# Minibinder variants against a HicA family toxin

The target was a bacterial HicA family toxin from a type II toxin-antitoxin system.

Target sequence: MSVDKKFLKKLLSGLVDRNLRFEDLRKLLRDFGFQERIKGSHHIFFKSGIEEIINLQPLENGKAKPYQVKQVRNLILKYKLHKGVADV

Starting binder sequence: MSERARRLVERIFEDLDEKGRGIDENNTEGVDLQLVRRLAQEFEFILENPEGMEESLALMLESLRENGPKDAAVLARELRRVYRRYLRRQAQ

A model of the two together, with the target as the first chain:
């Protein structure tokens, strides 16, 4: 599957951190090739070549936590994942 | 940091200490160290970003109640290390 560029642009803007759906972020990370393990409400994402892990958790309303959204954005920018396209 | 943020940090430690009571935090057998270290990094990020700190601390407090006793004991130790470092920087 290819990365949803419209969603990625919205994430990278930093303007809607309080209004991004957990499942949309989860799909984005899978499309970037991250593997996922689940512990409780923690969805832990990891990928070969990336030292950091990502932790995402849903709120009751299905949104992601804003501070975790910010950390996902920072990681995408650090590793320039937005400039690469996974071949699927 | 605001008075409400300070109270939330105190509550985080109270909840972790209660859950981890009697657990040797230096014995990491069965502890999800990868997740523990990530949560400590999240705590540090929250403290370093004053905008929205209270909301972020409240969200972290709610989620930390899910940790098991062994994870909670090690988390309490690691988050205190983060918090002490933050307080030293604020005092400079």

All structures and outcomes below were predicted by a structural model, and none was verified by measurement.

## The binder's loop at residues 66–68 and the neighboring helices

Trial 1 made E66D and G68E in the starting design, the first parent, and predicted binding was preserved. In this binder loop, Glu66 had hydrogen-bonded to both the side chain and backbone of target Ser41, and the shorter Asp66 kept only the side-chain bond. Glu68 reached target Lys39, where glycine had made no lasting contact. Gains and losses may have offset each other, and the parent was kept.

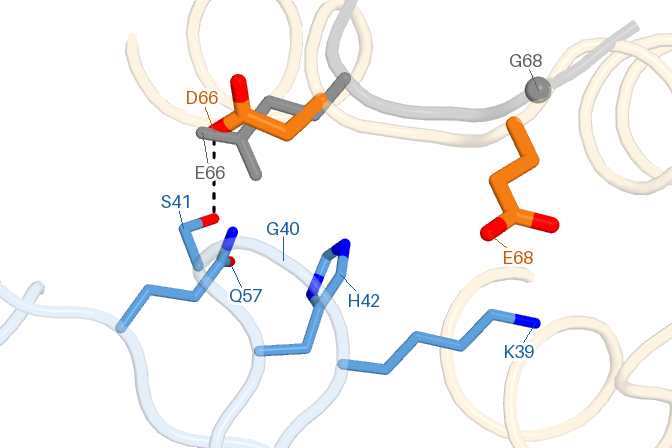
E66D and G68E near target Lys39, Ser41 and His42, with old side chains in gray, new ones in orange and target residues in blue. Throughout, dashed lines are the polar contacts of just the one model drawn; a bond that most other predictions lack is treated as absent in the text.

In trial 2, the E42H and L59Q variant was predicted to be a far worse binder than the parent. Glu42, on binder helix 2, had hydrogen-bonded to target Asn55 and Gln68, while Leu59, on helix 3, had rested against target Lys65. The variant could not be placed reliably, so its contacts were unknown. Losing either the carboxylate or the leucine's nonpolar surface could have been responsible.

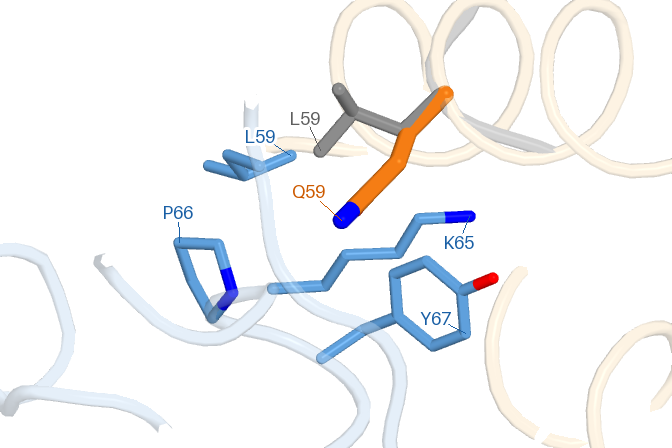
L59Q overlaid on the parent's pose, beside target Lys65, Pro66 and Tyr67.

For Q34Y and E66N in trial 3, the computed binding verdict was strongly unfavorable. Gln34, on helix 2, had hydrogen-bonded to target Arg37 and touched target Ile53, and Glu66 had held target Ser41. No dependable complex emerged. A bulky ring at position 34 and the loss of charge at 66 were both plausible causes.

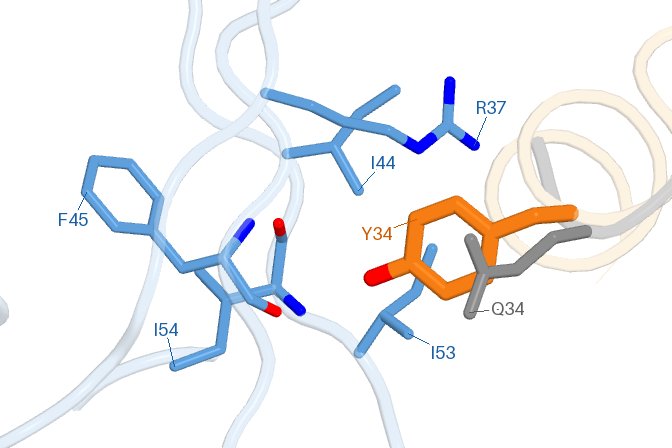
Q34Y overlaid on the parent's pose, near target Arg37, Ile44 and Ile53.

Trial 4 put M60F and E66D in the binder, and modelled binding improved. Met60, on helix 3, had only grazed target Tyr67, whereas Phe60 packed against it, as aromatic rings readily do. Asp66 this time kept both hydrogen bonds to target Ser41 and also lay against target Gly40. Either change could have helped, and both were carried into the new parent.

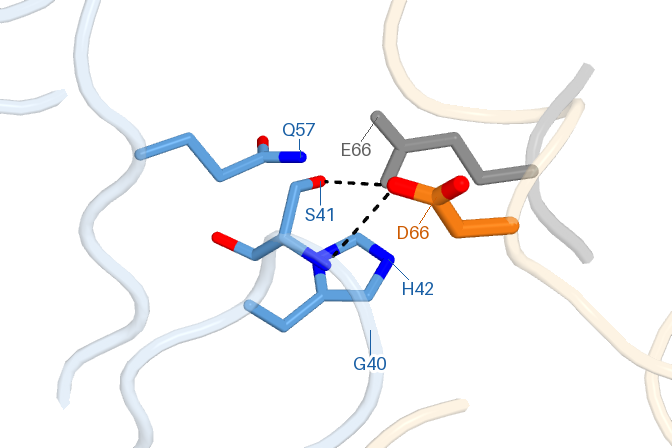
E66D beside target Gly40, Ser41 and His42.

## The target's basic patch at Arg37 and Lys39

Predicted affinity after D32W and D71V, in trial 5, was sharply reduced. Binder Asp32, in a loop, had formed salt bridges with target Arg37 and Lys39, and Asp71, on helix 4, had paired with the same lysine. Trp32 still leaned on that lysine, but Val71 had no stable partner. Nonpolar bulk seemed a poor substitute for negative charge here.

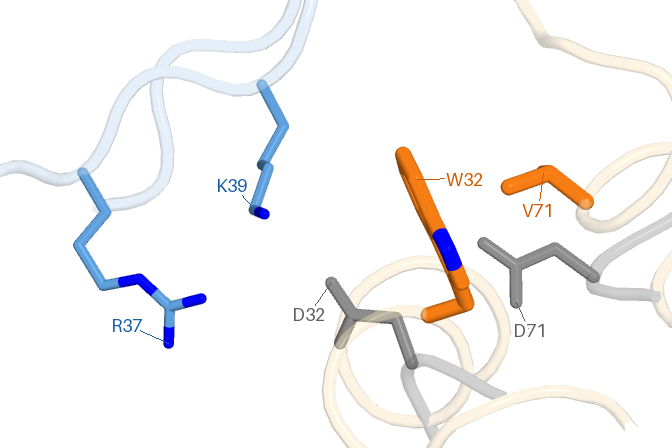
D32W and D71V facing target Arg37 and Lys39.

Under D32W and I46K in trial 6, binding was predicted to be severely impaired. The first change again removed the acid facing target Arg37 and Lys39. The second put a positive charge on helix 2 where Ile46 had contacted target Tyr67. Both probably made the binder less suited to this basic surface, but there was no trustworthy pose to inspect.

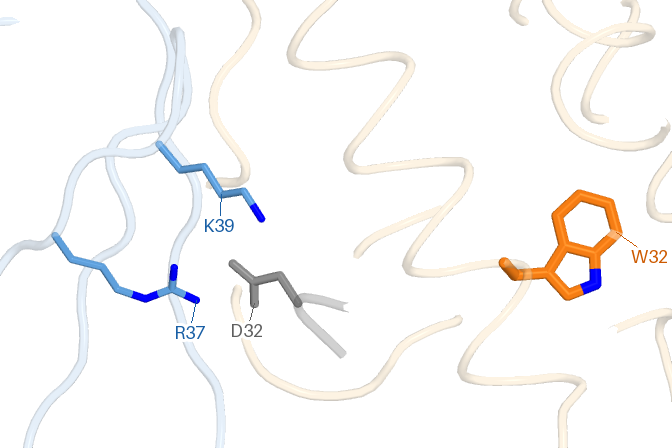
D32W overlaid on the parent's pose, with target Arg37 and Lys39.

## The binder's helices 2 and 3 across target His42, Asn55 and Tyr67

The G20A and E42S variant of trial 7 was a much worse binder than the parent in the model. Gly20, on helix 1, had made no regular target contact, while Glu42 in this parent hydrogen-bonded to target Asn55, Tyr67 and Gln68. The variant's placement was uncertain. Serine was probably too short to span those partners, although an effect of Ala20 on the fold could not be excluded.

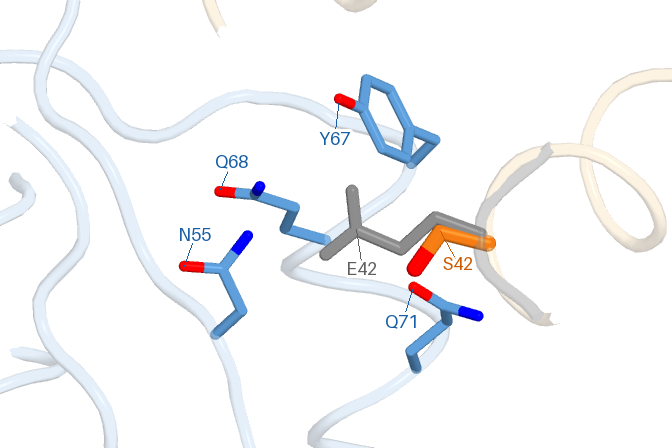
E42S overlaid on the parent's pose, among target Asn55, Tyr67 and Gln68.

For I46L and L59W in trial 8, the predicted binding verdict was unfavorable. Leu46 lost the contact that isoleucine had made with target Tyr67. Trp59 kept the backbone hydrogen bond and packing with target Lys65 and spread onto the target's Leu59, Pro66 and Tyr67, but binder Glu42 lost its bond to target Gln68. The ring's wider coverage apparently did not repay these losses.

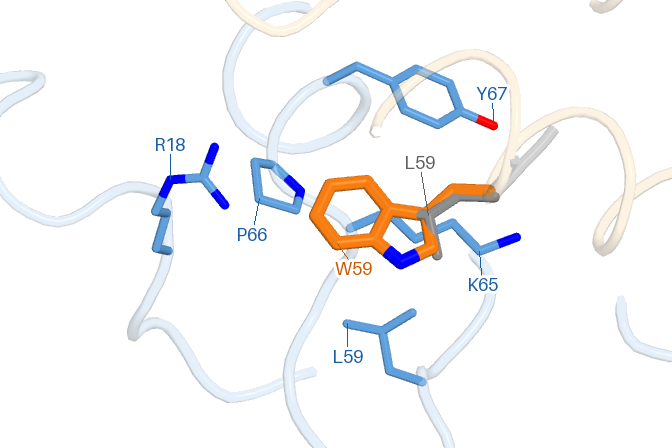
L59W in the binder against target Leu59, Lys65, Pro66 and Tyr67.

With L39E and S56A in the binder, in trial 9, computed binding worsened greatly. On helix 2, Leu39 had packed against target His42, and Glu39 hydrogen-bonded to it instead. On helix 3, Ala56 touched target Tyr67 as serine had. The contacts did not explain so large a drop, though partly burying a charge at position 39 may have been costly.

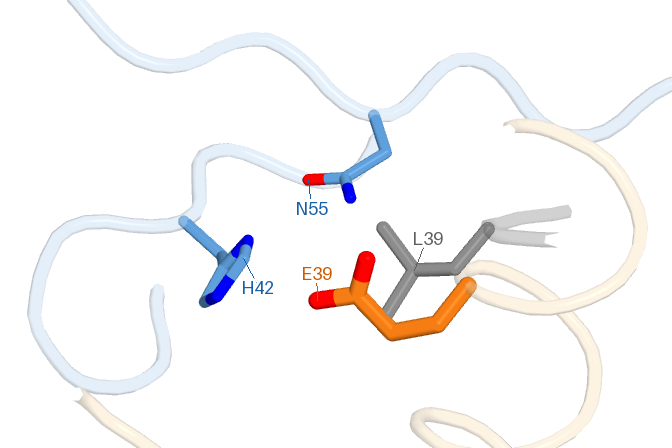
L39E next to target His42 and Asn55.

Expected affinity after E42K and F45D, in trial 10, fell steeply. Lysine could not accept hydrogen bonds as Glu42 could, and Asp45 removed a helix 2 ring that had lain across target Tyr67, Lys70 and Gln71. The model found no convincing arrangement, perhaps because polar and nonpolar anchors were removed together.

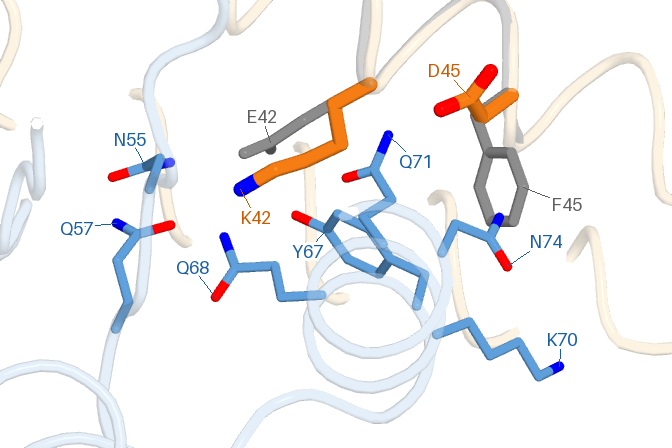
E42K and F45D overlaid on the parent's pose, near target Asn55, Tyr67, Gln68, Lys70 and Gln71.

Under Q34D and E42R in trial 11, modelled binding was heavily impaired. Asp34 shortened the side chain that had reached target Arg37 and Ile53, and Arg42 put a long, positive group where glutamate had bonded to target Asn55, Tyr67 and Gln68. The new contacts could not be determined, but the result fitted a preference for an acid at 42.

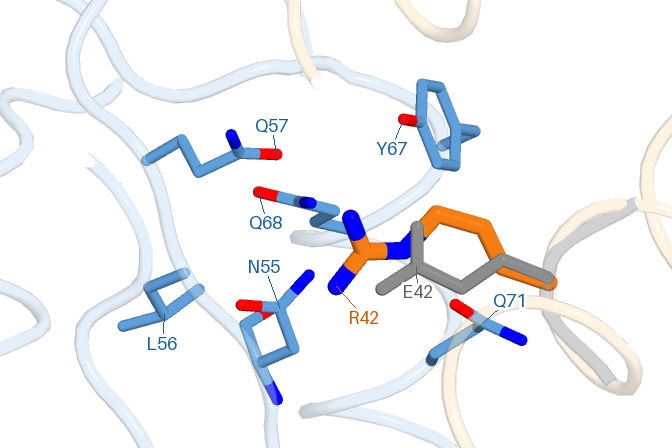
E42R overlaid on the parent's pose, near target Asn55, Tyr67 and Gln68.

In trial 12, the Q41H and E42H variant was predicted to bind far less well than the parent. Binder Gln41 had only brushed target Gln71, so losing the hydrogen bonds of neighboring Glu42 seemed the likelier cause. With no reliable pose, harm from His41 also remained possible.

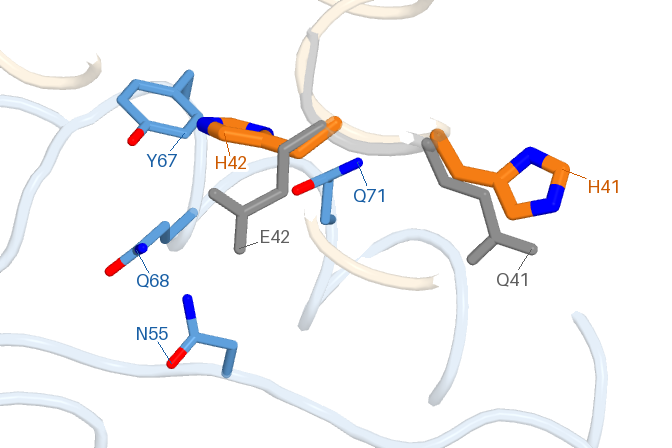
Q41H and E42H overlaid on the parent's pose, with target Asn55, Tyr67, Gln68 and Gln71.

## The binder's helix 2 along target Ile53 and Gln71

For Q34E and F45A in trial 13, the modelled binding verdict was unfavorable. Glu34 turned the hydrogen bond with target Arg37 into a salt bridge but left target Ile53. Ala45 scarcely reached target Gln71 and gave up the ring's other contacts, and binder Glu42 lost its bond to target Gln68. The new charge pair apparently could not compensate.

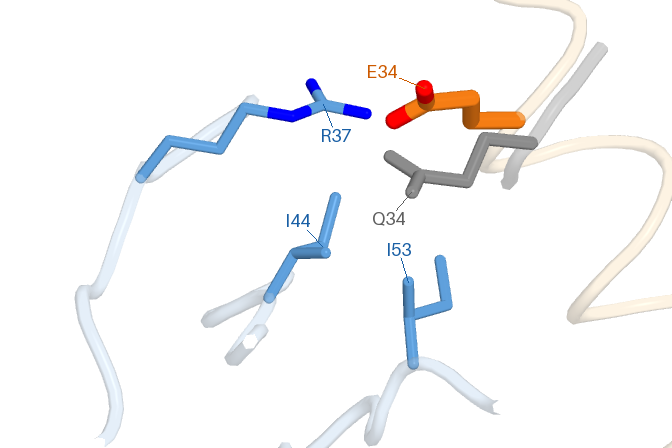
Q34E beside target Arg37, Ile44 and Ile53.

Trial 14 put R38A and G68E in the binder, and predicted binding improved greatly. On helix 2, Ala38 dropped arginine's hydrogen bond to target Gln71 but stayed against target Ile53. Binder Gln34 gained packing with target Ile44 and Phe46, and the binder's own Arg37 bonded to the backbone of target Glu51. In the loop, Glu68 lay along target Lys39 and formed a salt bridge that was absent in trial 1.

A small residue at 38 may have let the helix settle, and both changes made the binder more negative opposite a basic surface. Their shares could not be separated, and both passed into the new parent.

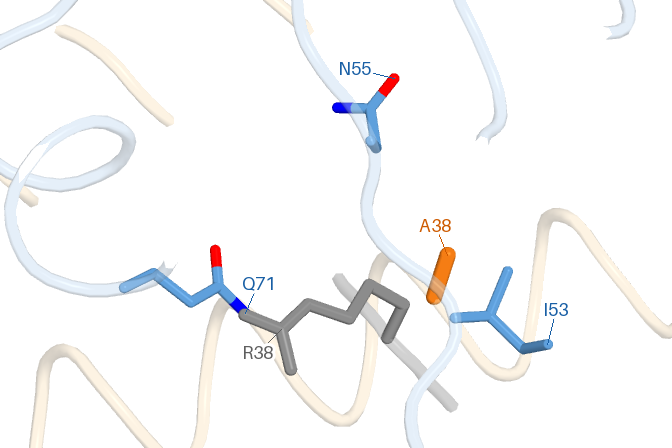
R38A near target Ile53, Asn55 and Gln71.

Computed affinity after Q34E and F45Q, in trial 15, was reduced. Glu34 again formed a salt bridge with target Arg37, keeping target Ile53 but losing Ile44 and Phe46. Phe45 had covered target Lys70, Gln71 and Asn74, of which Gln45 retained only Gln71. As in trial 13, lost packing seemed to outweigh the salt bridge.

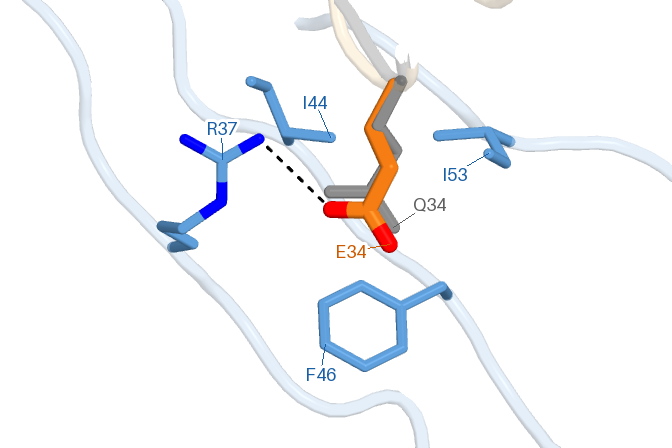
Q34E among target Arg37, Ile44, Phe46 and Ile53.

The E42W and F60L variant of trial 16 was expected to be a far worse binder than the parent. Trp42 abandoned glutamate's hydrogen bonds and sat on target Ile53, while Leu60 lost what had become a faint contact with target Tyr67. The binder shifted on the target, and its Asp32 separated from target Lys39. The large ring probably did not fit the polar site.

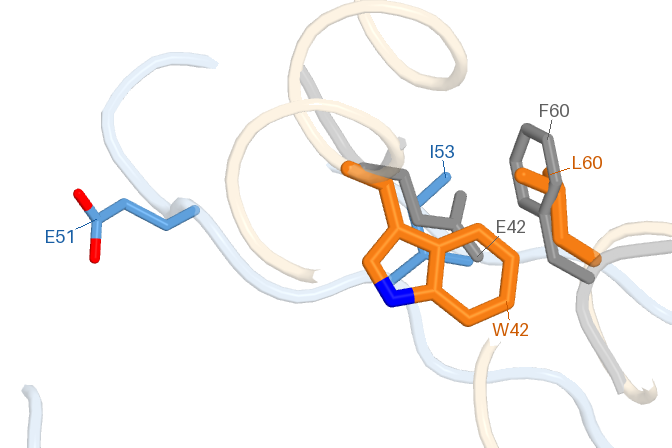
E42W and F60L with target Glu51 and Ile53, the parent overlaid on the variant's pose.

## The target's strand surface around His42 and Ile44

For Q34M and N67I in trial 17, the predicted binding verdict was neutral. Met34 gave up the hydrogen bond to target Arg37 but still covered target Ile44, Phe46 and Ile53. In the loop, Ile67 packed against target His42, which asparagine had hardly reached, while binder Leu39 lost its contact there and Glu68 no longer lay along target Lys39. The exchanges appeared to balance, and the parent stayed.

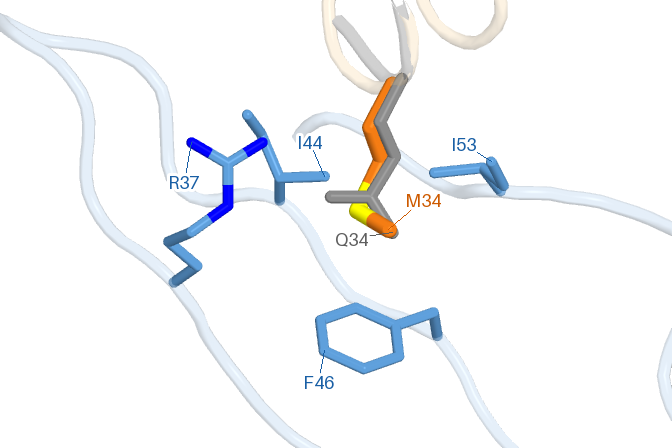
Q34M against target Arg37, Ile44, Phe46 and Ile53.

With L39N and E68D in the binder, in trial 18, modelled binding held steady. Asn39 only skimmed target His42 and Asn55, where leucine had packed, and Asp68 kept the salt bridge to target Lys39 without the accompanying packing. Those nonpolar contacts seemed dispensable, but neither change was carried forward.

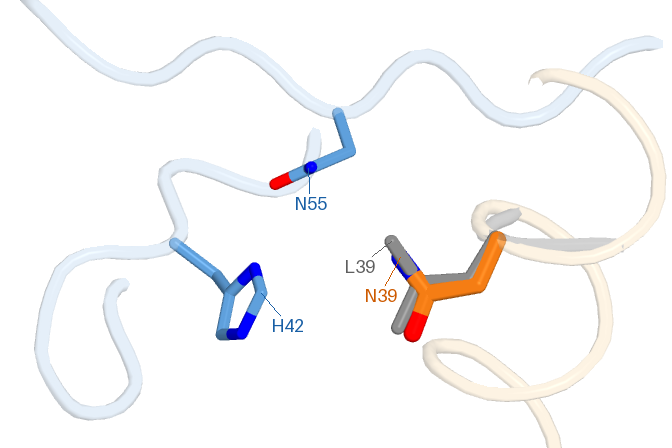
L39N beside target His42 and Asn55.

## The whole interface

The best design came from trial 14. It carried R38A, M60F, E66D and G68E and was predicted to bind far better than the starting design.

Final binder sequence: MSERARRLVERIFEDLDEKGRGIDENNTEGVDLQLVRALAQEFEFILENPEGMEESLALFLESLRDNEPKDAAVLARELRRVYRRYLRRQAQ

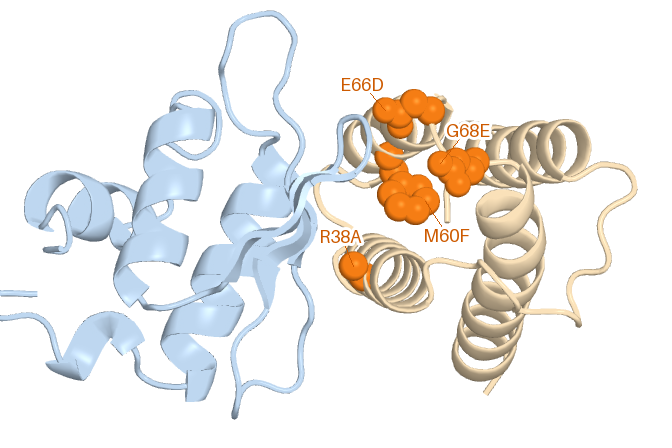
The final complex, with the target in pale blue, the binder in pale orange and side chains that differ from the start as orange spheres.

The predictions favored an interface built on binder helix 2, with Glu42 hydrogen-bonding to target Asn55, Tyr67 and Gln68. Every variant with histidine, serine, lysine, arginine or tryptophan there fared far worse, although each carried a second change. Around it, the favored binder had an aromatic Phe45 over target Lys70, Gln71 and Asn74, nonpolar Ile46, Leu59 and Phe60 near target Tyr67, and a small Ala38 against target Ile53. An uncharged glutamine or methionine at binder position 34 suited target Ile44, Phe46 and Ile53.

The predictions also favored acids at binder positions 32, 68 and 71 around the target's Arg37 and Lys39 patch, and one at 66 to hydrogen-bond with target Ser41. They disfavored variants that replaced Asp32 and Asp71 with nonpolar residues, removed the ring at 45 or put glutamate at 39, where neutral asparagine was tolerated. Because changes came in pairs, these preferences for single positions remained inferences.